Designing a nanobody against translation initiation factor IF-1

The target, IF-1 from Candidatus Absconditabacteria: MSNQDAIVVEGVVEKILGGGDYQIKIDDMDMVVKAYASGKIKKNNIKIIEGDRVQVELNEYDPQKGRIIYRSNISK

The starting nanobody, numbered sequentially along its chain: QVQLVESGGGLVQPGRSLRLSCAASGYVPSDSVRAWYRQAPGKQRELVASIFRGGDTLYADSVKGRFTISRDNGKNTVYLQMNSLKPEDTAVYYCNVRRGAYWGQGTQVTVSS

A model of the two together, with the target as the first chain:
Amino acid sequence: MSNQDAIVVEGVVEKILGGGDYQIKIDDMDMVVKAYASGKIKKNNIKIIEGDRVQVELNEYDPQKGRIIYRSNISK
Amino acid sequence: QVQLVESGGGLVQPGRSLRLSCAASGYVPSDSVRAWYRQAPGKQRELVASIFRGGDTLYADSVKGRFTISRDNGKNTVYLQMNSLKPEDTAVYYCNVRRGAYWGQGTQVTVSS
Repeated sequence: MSNQDAIVVEGVVEKILGGGDYQIKIDDMDMVVKAYASGKIKKNNIKIIEGDRVQVELNEYDPQKGRIIYRSNISK
Repeated sequence: QVQLVESGGGLVQPGRSLRLSCAASGYVPSDSVRAWYRQAPGKQRELVASIFRGGDTLYADSVKGRFTISRDNGKNTVYLQMNSLKPEDTAVYYCNVRRGAYWGQGTQVTVSS
């Protein structure tokens, strides 16, 4: 399936779950997303830690799953 | 080529309801992800509600419990039922297919006494 329909949201890494997965609290929504780092994030050796702000591309079938596509340099 | 036409906006008193429609034409899969965004004067456009390919929905905290997104795949149309409207819901409402790729012209919703 194409990701052209994907919704991108912003949030904060709440927990590192292990196995390459992260729990993300989404801004302005009462929801938590389980996400993995995109190939670009991994290829560039970007380490993601609790408290980082990220952009998450939501799965087009299940909005509680996603892919981290960007890590902001600005912490909140 | 995709065209999106929003309709159903207007001026209403607080506590009243409106139903927005967004009809899509062109080459858009009927079950593709759809979203409603809104933009108030001086503010950034914000996600209001989305409906996903499997039928799951999500809502901004500010509208959860009051707004309902739905769709009619046969008509390639998405709806936003807006109940218990508040002045802070005043904005231009846009429907969207794909992230940022296709937008309608918007429909104005004004909630004022």

All structures and binding changes here are computational predictions, not experimental observations.

1. How would predicted binding shift if the binder took on G54L + R99H? Result: It would probably strengthen, and this candidate becomes the incumbent. In CDR2, Gly54 only brushes the target's Glu60 and Tyr61, whereas Leu54 packs against Tyr61, plausibly giving that ring a nonpolar partner. In CDR3, His99 grazes the target's Asp5, where Arg99 had no steady contact. The binder's Arg53 loses its hydrogen bond to Tyr61. Neither mutation can be credited alone.

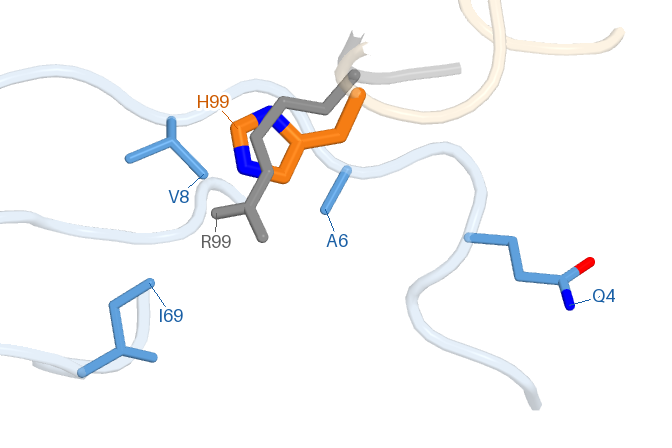
R99H, with the old side chain gray, the new one orange, and target residues Gln4, Ala6, Val8 and Ile69 blue. Dashes in these pictures mark polar contacts in a single prediction; a bond that most other predictions lack is treated as absent in the text.

2. Would S32R + F52L + R98K be expected to bind less well than the incumbent? Result: Yes, much weaker binding is predicted. Phe52 in CDR2 lies against the target's Ile7, Leu58, Asn59, Glu60 and Pro63; the smaller Leu52 reaches only Pro63. That loss probably outweighs Lys98's wider contact with the target's Asp5, Ala6 and Ile7. Position 32 in CDR1 makes no steady contact either way.

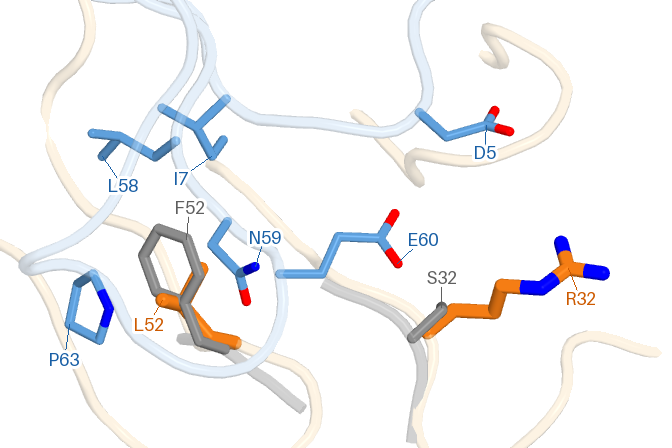
F52L and S32R with target residues Asp5, Ile7, Leu58, Glu60 and Pro63.

3. Is the V33T + R98K + H99R variant predicted to bind less well than the incumbent? Result: Yes, less well in the model. In CDR1, the more polar Thr33 keeps Val33's contact with the target's Ile7 but loses Glu60. Lys98 packs on the target's Asp5 and Ile7, and Arg99 forms a salt bridge and a hydrogen bond with Asp5. These gains leave the decline poorly explained, and the mutations are dropped.

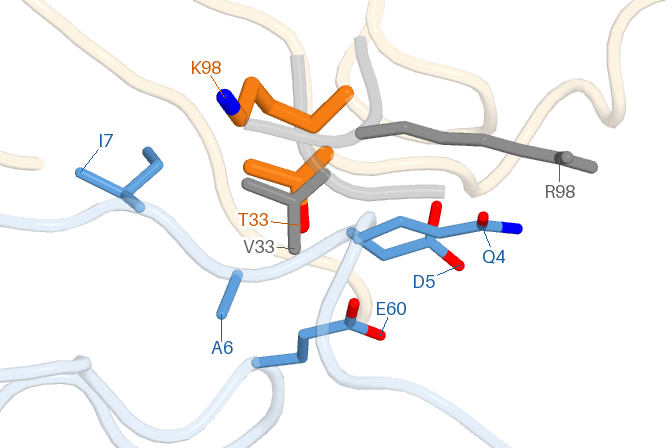
R98K and V33T with target residues Asp5, Ile7 and Glu60.

4. Is computed binding gained or reduced with S50G + L58I + A101P? Result: Gained, by prediction, making this the new incumbent. In CDR2, Ile58 keeps leucine's contacts with the target's Met31 and Pro63 and adds Met29, a good nonpolar match. Gly50 only skims the target's Ile7, where serine packed, and the binder's Ala35 now meets it. Better hydrophobic fit may explain the gain. Position 101 in CDR3 has no steady contact before or after.

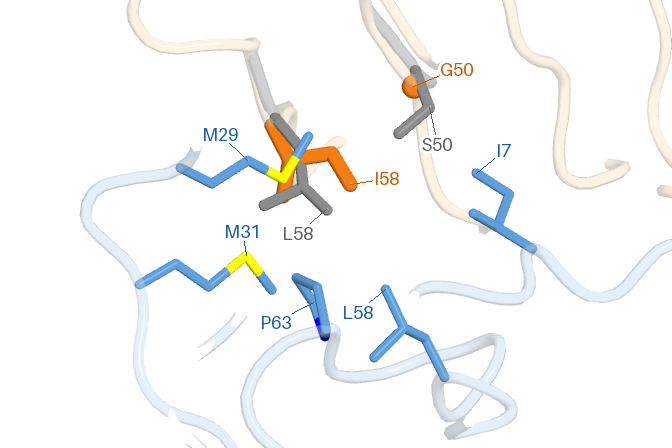
L58I and S50G with target residues Ile7, Met29, Met31 and Pro63.

5. Does F52Y + D56N undermine what the incumbent does well? Result: Yes, severely, according to the prediction. Asn56 would remove a negative charge near the target's Asp62, while Tyr52 adds a hydroxyl to a ring lying among the target's Ile7, Leu58 and Pro63. The complex cannot be modelled reliably, so contacts offer no explanation.

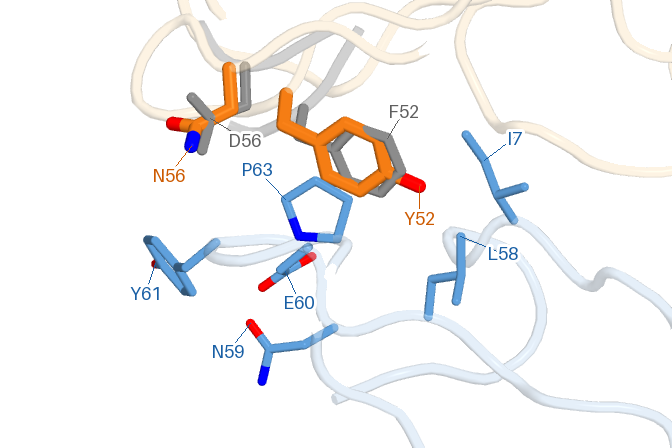
F52Y and D56N with target residues Ile7, Leu58, Glu60 and Pro63.

6. Is the F52L + H99Y variant expected to lose affinity? Result: Yes, predicted affinity falls. Leu52 again keeps only the target's Pro63 from phenylalanine's broad footprint. Tyr99 reaches the target's Val8, where His99 had no steady contact, and the binder's Asp56 no longer sits near the like-charged Asp62. Apparently neither makes up for the ring.

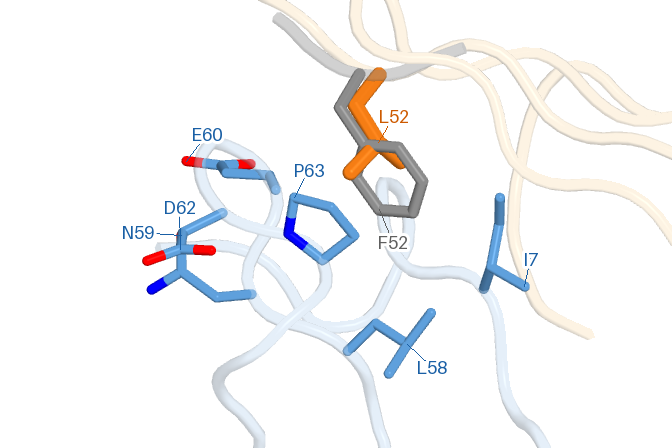
F52L with target residues Ile7, Leu58, Glu60 and Pro63.

7. How would modelled binding shift with S32T + F52I + Y59I? Result: It would likely weaken greatly. Ile52 contacts the target's loop from Glu60 to Pro63 but gives up Ile7, Leu58 and Asn59, suggesting that a branched aliphatic group cannot replace the flat ring. Thr32 loses serine's faint touch on the target's Asp5, and the binder's position 59 only grazes Met29 either way.

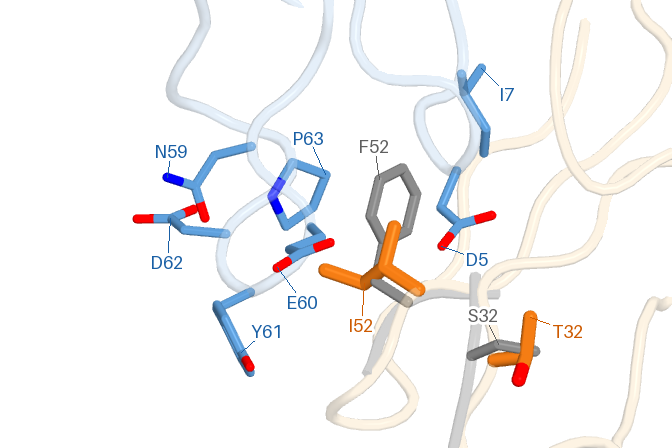
F52I and S32T with target residues Asp5, Ile7, Glu60 and Pro63.

8. Would R98G + G100R be expected to bind less well than the incumbent? Result: No; better binding is predicted, and it takes over as incumbent. Arg98 only brushed the target's Gln4 and Ala6, and Gly98 lies lightly along Gln4 to Ile7. Where Gly100 had no steady contact, Arg100 forms a salt bridge with the target's Asp5 and a backbone hydrogen bond with Gln4. The binder's His99 now pairs its backbone with Gln4 and Ala6. Glycine may let CDR3 settle against this N-terminal stretch while arginine meets its charge, though neither is tested alone.

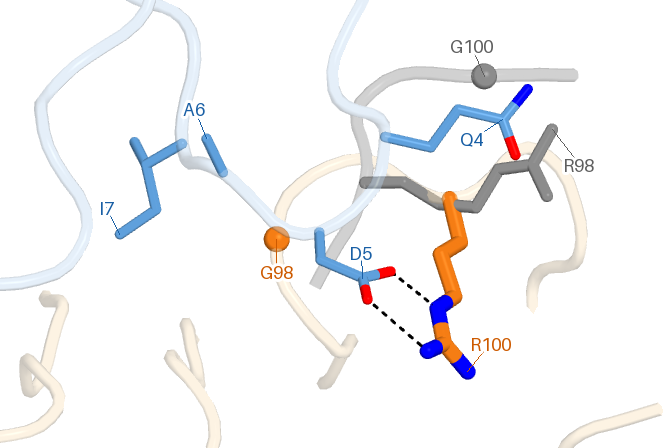
R98G and G100R with target residues Gln4, Asp5, Ala6 and Ile7.

9. Is the F52W + V97I variant predicted to bind less well than the incumbent? Result: Yes, far less well in the model. Trp52 keeps phenylalanine's partners, adds the target's Tyr61 and Asp62, and hydrogen-bonds to Asn59's backbone. However, Ile97 in CDR3 loses valine's contact with the target's Asp5, and the binder's His99 loses hydrogen bonds to Gln4 and Ala6. The extra bulk may unseat CDR3.

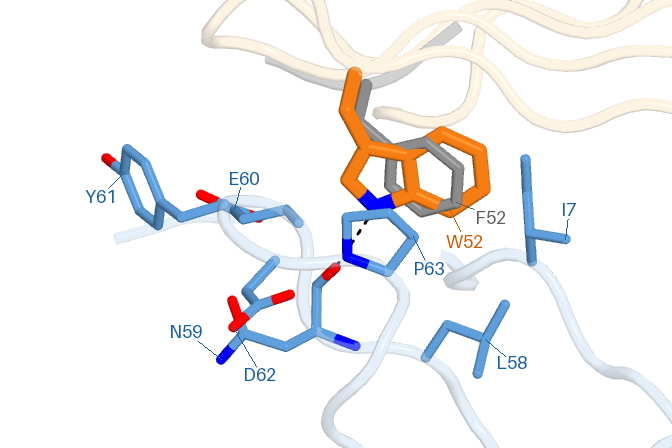
F52W with target residues Ile7, Leu58 and Asn59 through Pro63.

10. Is predicted binding gained or reduced with V33M + R53T? Result: Reduced, the model suggests. Met33 keeps valine's contacts and adds the target's Ala6. In CDR2, Thr53 preserves the backbone pairing with the target's Glu60, adds another hydrogen bond there and still packs on Tyr61. It cannot form arginine's salt bridge with Glu60, a plausible cost.

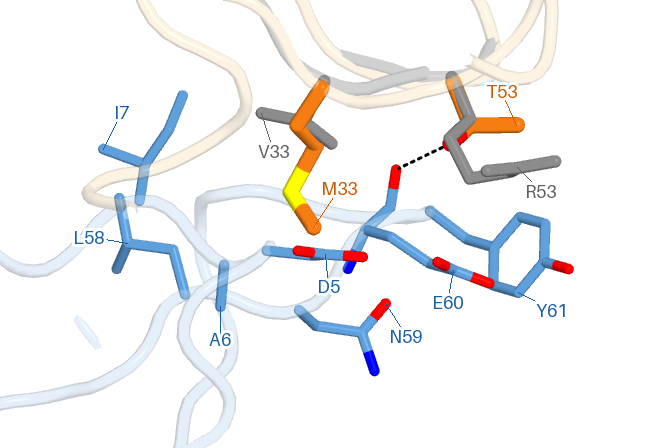
V33M and R53T with target residues Ala6, Ile7, Glu60 and Tyr61.

11. Does F52L + P101R undermine the incumbent's modelled hold on the target? Result: Yes, a large loss is predicted. Leu52 retains the target's Glu60 and Pro63 but leaves Ile7 and Leu58. Pro101 packs on the target's Gln4 in this incumbent; Arg101 does too and adds a hydrogen bond, but the binder's His99 and Arg100 each lose one there. Both loops appear less well seated.

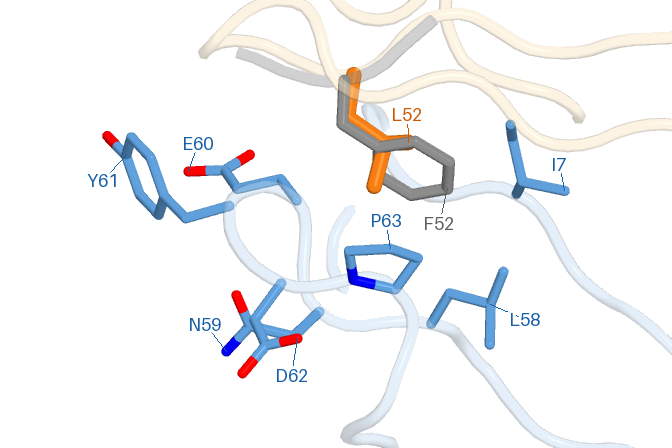
F52L with target residues Ile7, Leu58, Glu60 and Pro63.

12. Does the I58V + P101K variant lose computed affinity? Result: Yes, some loss is expected. Val58, though smaller than isoleucine, still meets the target's Met29, Met31 and Pro63. Lys101 loses proline's contact with the target's Gln4, while the binder's Val97 and His99 lose contacts with Asp5 and Gln4. Proline's rigidity may help hold CDR3 in place.

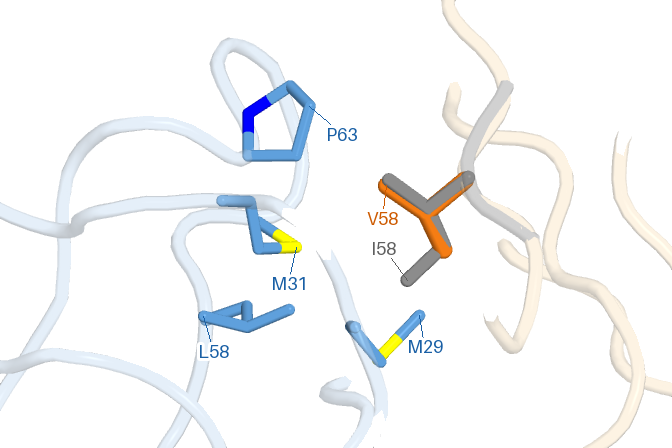
I58V with target residues Met29, Met31 and Pro63.

13. How would predicted binding shift with R53L + V97N? Result: It would likely weaken. Leu53 keeps the backbone bond to the target's Glu60 and the packing on Glu60 and Tyr61, but lacks the salt bridge. Asn97 merely skims the target's Asp5 and Ala6, and the binder's His99 lets go of Gln4. Either loss could be responsible.

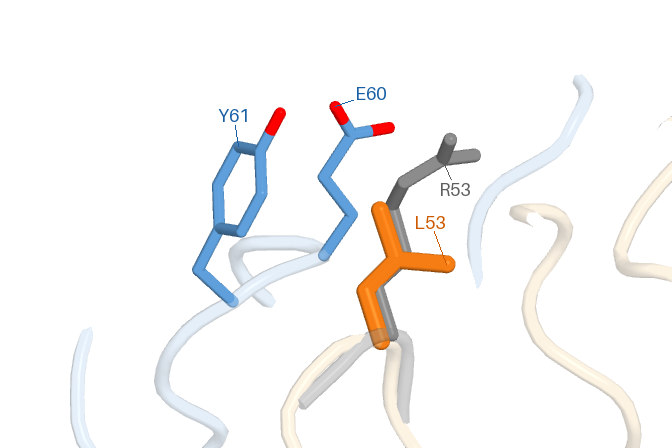
R53L with target residues Glu60 and Tyr61.

14. Would A35Y + G98A + P101S be expected to bind less well than the incumbent? Result: Yes, far weaker binding is predicted. In CDR1, Tyr35 packs on the target's Ile7 as alanine did, with much more bulk. Ala98 loses glycine's light touch on Ile7, Ser101 leaves the target's Gln4, and the binder's His99 loses hydrogen bonds to Gln4. Crowding or a changed CDR3 shape could explain this.

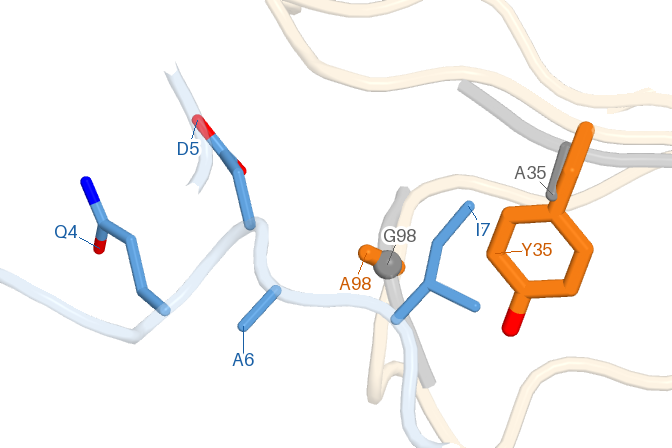
G98A and A35Y with target residues Gln4, Asp5, Ala6 and Ile7.

15. Is the F52Y + G98S variant predicted to bind less well than the incumbent? Result: Yes, much less well, by prediction. Tyr52 keeps all of phenylalanine's contacts and adds the target's Asn59, so lost packing there is no explanation. Ser98 presses on the target's Asp5 instead of skimming Gln4 to Ile7. The binder's Val97 loses Asp5 and His99 loses its hydrogen bonds to Gln4, hinting that position 98 has little room for a side chain.

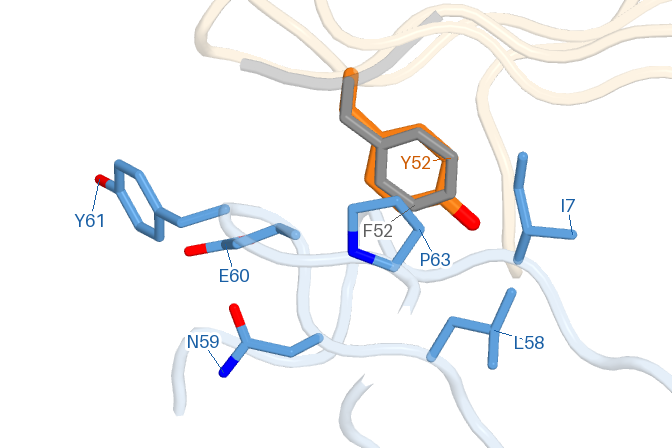
F52Y with target residues Ile7, Leu58, Asn59, Glu60 and Pro63.

16. Is modelled binding gained or reduced with R53Y + G98S? Result: Sharply reduced, in the prediction. Tyr53 keeps the backbone bond to the target's Glu60 and the contact with Tyr61, but loses both the packing and the salt bridge with Glu60. Ser98 comes with the same CDR3 losses as in the previous candidate, strengthening the suspicion that glycine matters.

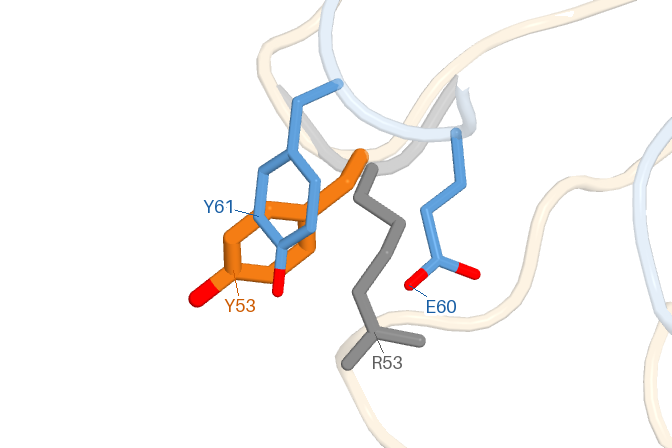
R53Y with target residues Glu60 and Tyr61.

17. Does V33F + F52W + P101N undermine what the incumbent does well? Result: Yes, a steep decline is predicted. Val33 and Phe52 both pack on the target's Ile7 and Glu60, so enlarging both could overcrowd that surface, while Asn101 replaces the proline resting on the target's Gln4. No dependable binding geometry emerges, so this remains conjecture.

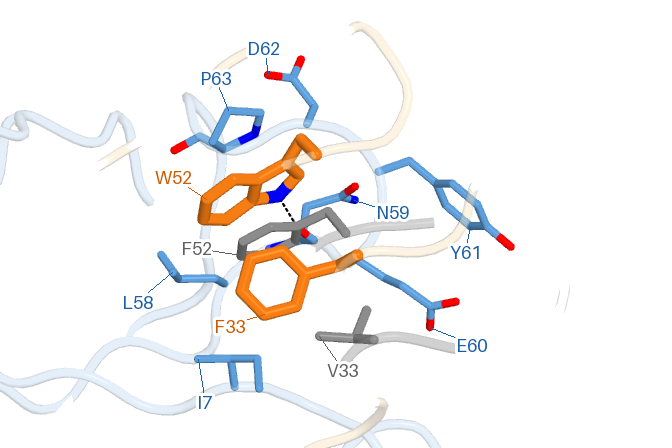
F52W and V33F with target residues Ile7, Leu58, Glu60 and Pro63.

The best design is candidate 8, which carries S50G + G54L + L58I + R98G + R99H + G100R + A101P. It is predicted to bind far better than the starting nanobody, with a confidently modelled interface.

Its sequence: QVQLVESGGGLVQPGRSLRLSCAASGYVPSDSVRAWYRQAPGKQRELVAGIFRLGDTIYADSVKGRFTISRDNGKNTVYLQMNSLKPEDTAVYYCNVGHRPYWGQGTQVTVSS

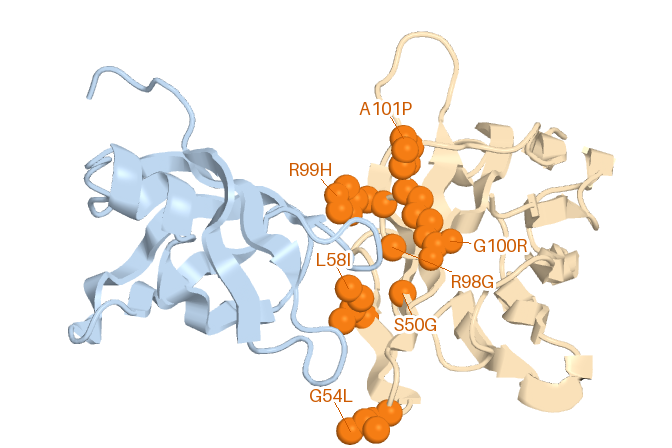
The final complex, with the target pale blue, the binder pale orange and side chains that differ from the start as orange spheres.

What does this target want from a binder? The predictions favor nonpolar cover for the target's Ile7, Leu58 and Pro63, centered on the binder's Phe52, with compact Val33 and Ala35 also meeting Ile7. They favor aliphatic side chains nearby: the binder's Ile58 against Met29, Met31 and Pro63, and Leu54 against Tyr61. The target's acidic Glu60 and Asp5 suit positive partners, supplied by Arg53 and Arg100. Along the target's Gln4 to Ala6, the favored CDR3 has Val97, a side-chain-free Gly98, backbone hydrogen bonds from His99 and Arg100, and a rigid Pro101. The binder's framework contributes through Leu47 on Ile7 and Met29, and Asp61 bonding to the target's backbone from Asp28 to Asp30.

The predictions disfavor replacing the binder's Phe52, even with another aromatic residue, removing the charge at 53, adding a side chain to Gly98, or disturbing CDR3's backbone pairing for a new contact elsewhere. Because every candidate combines mutations, these preferences are inferred from recurring patterns rather than isolated effects.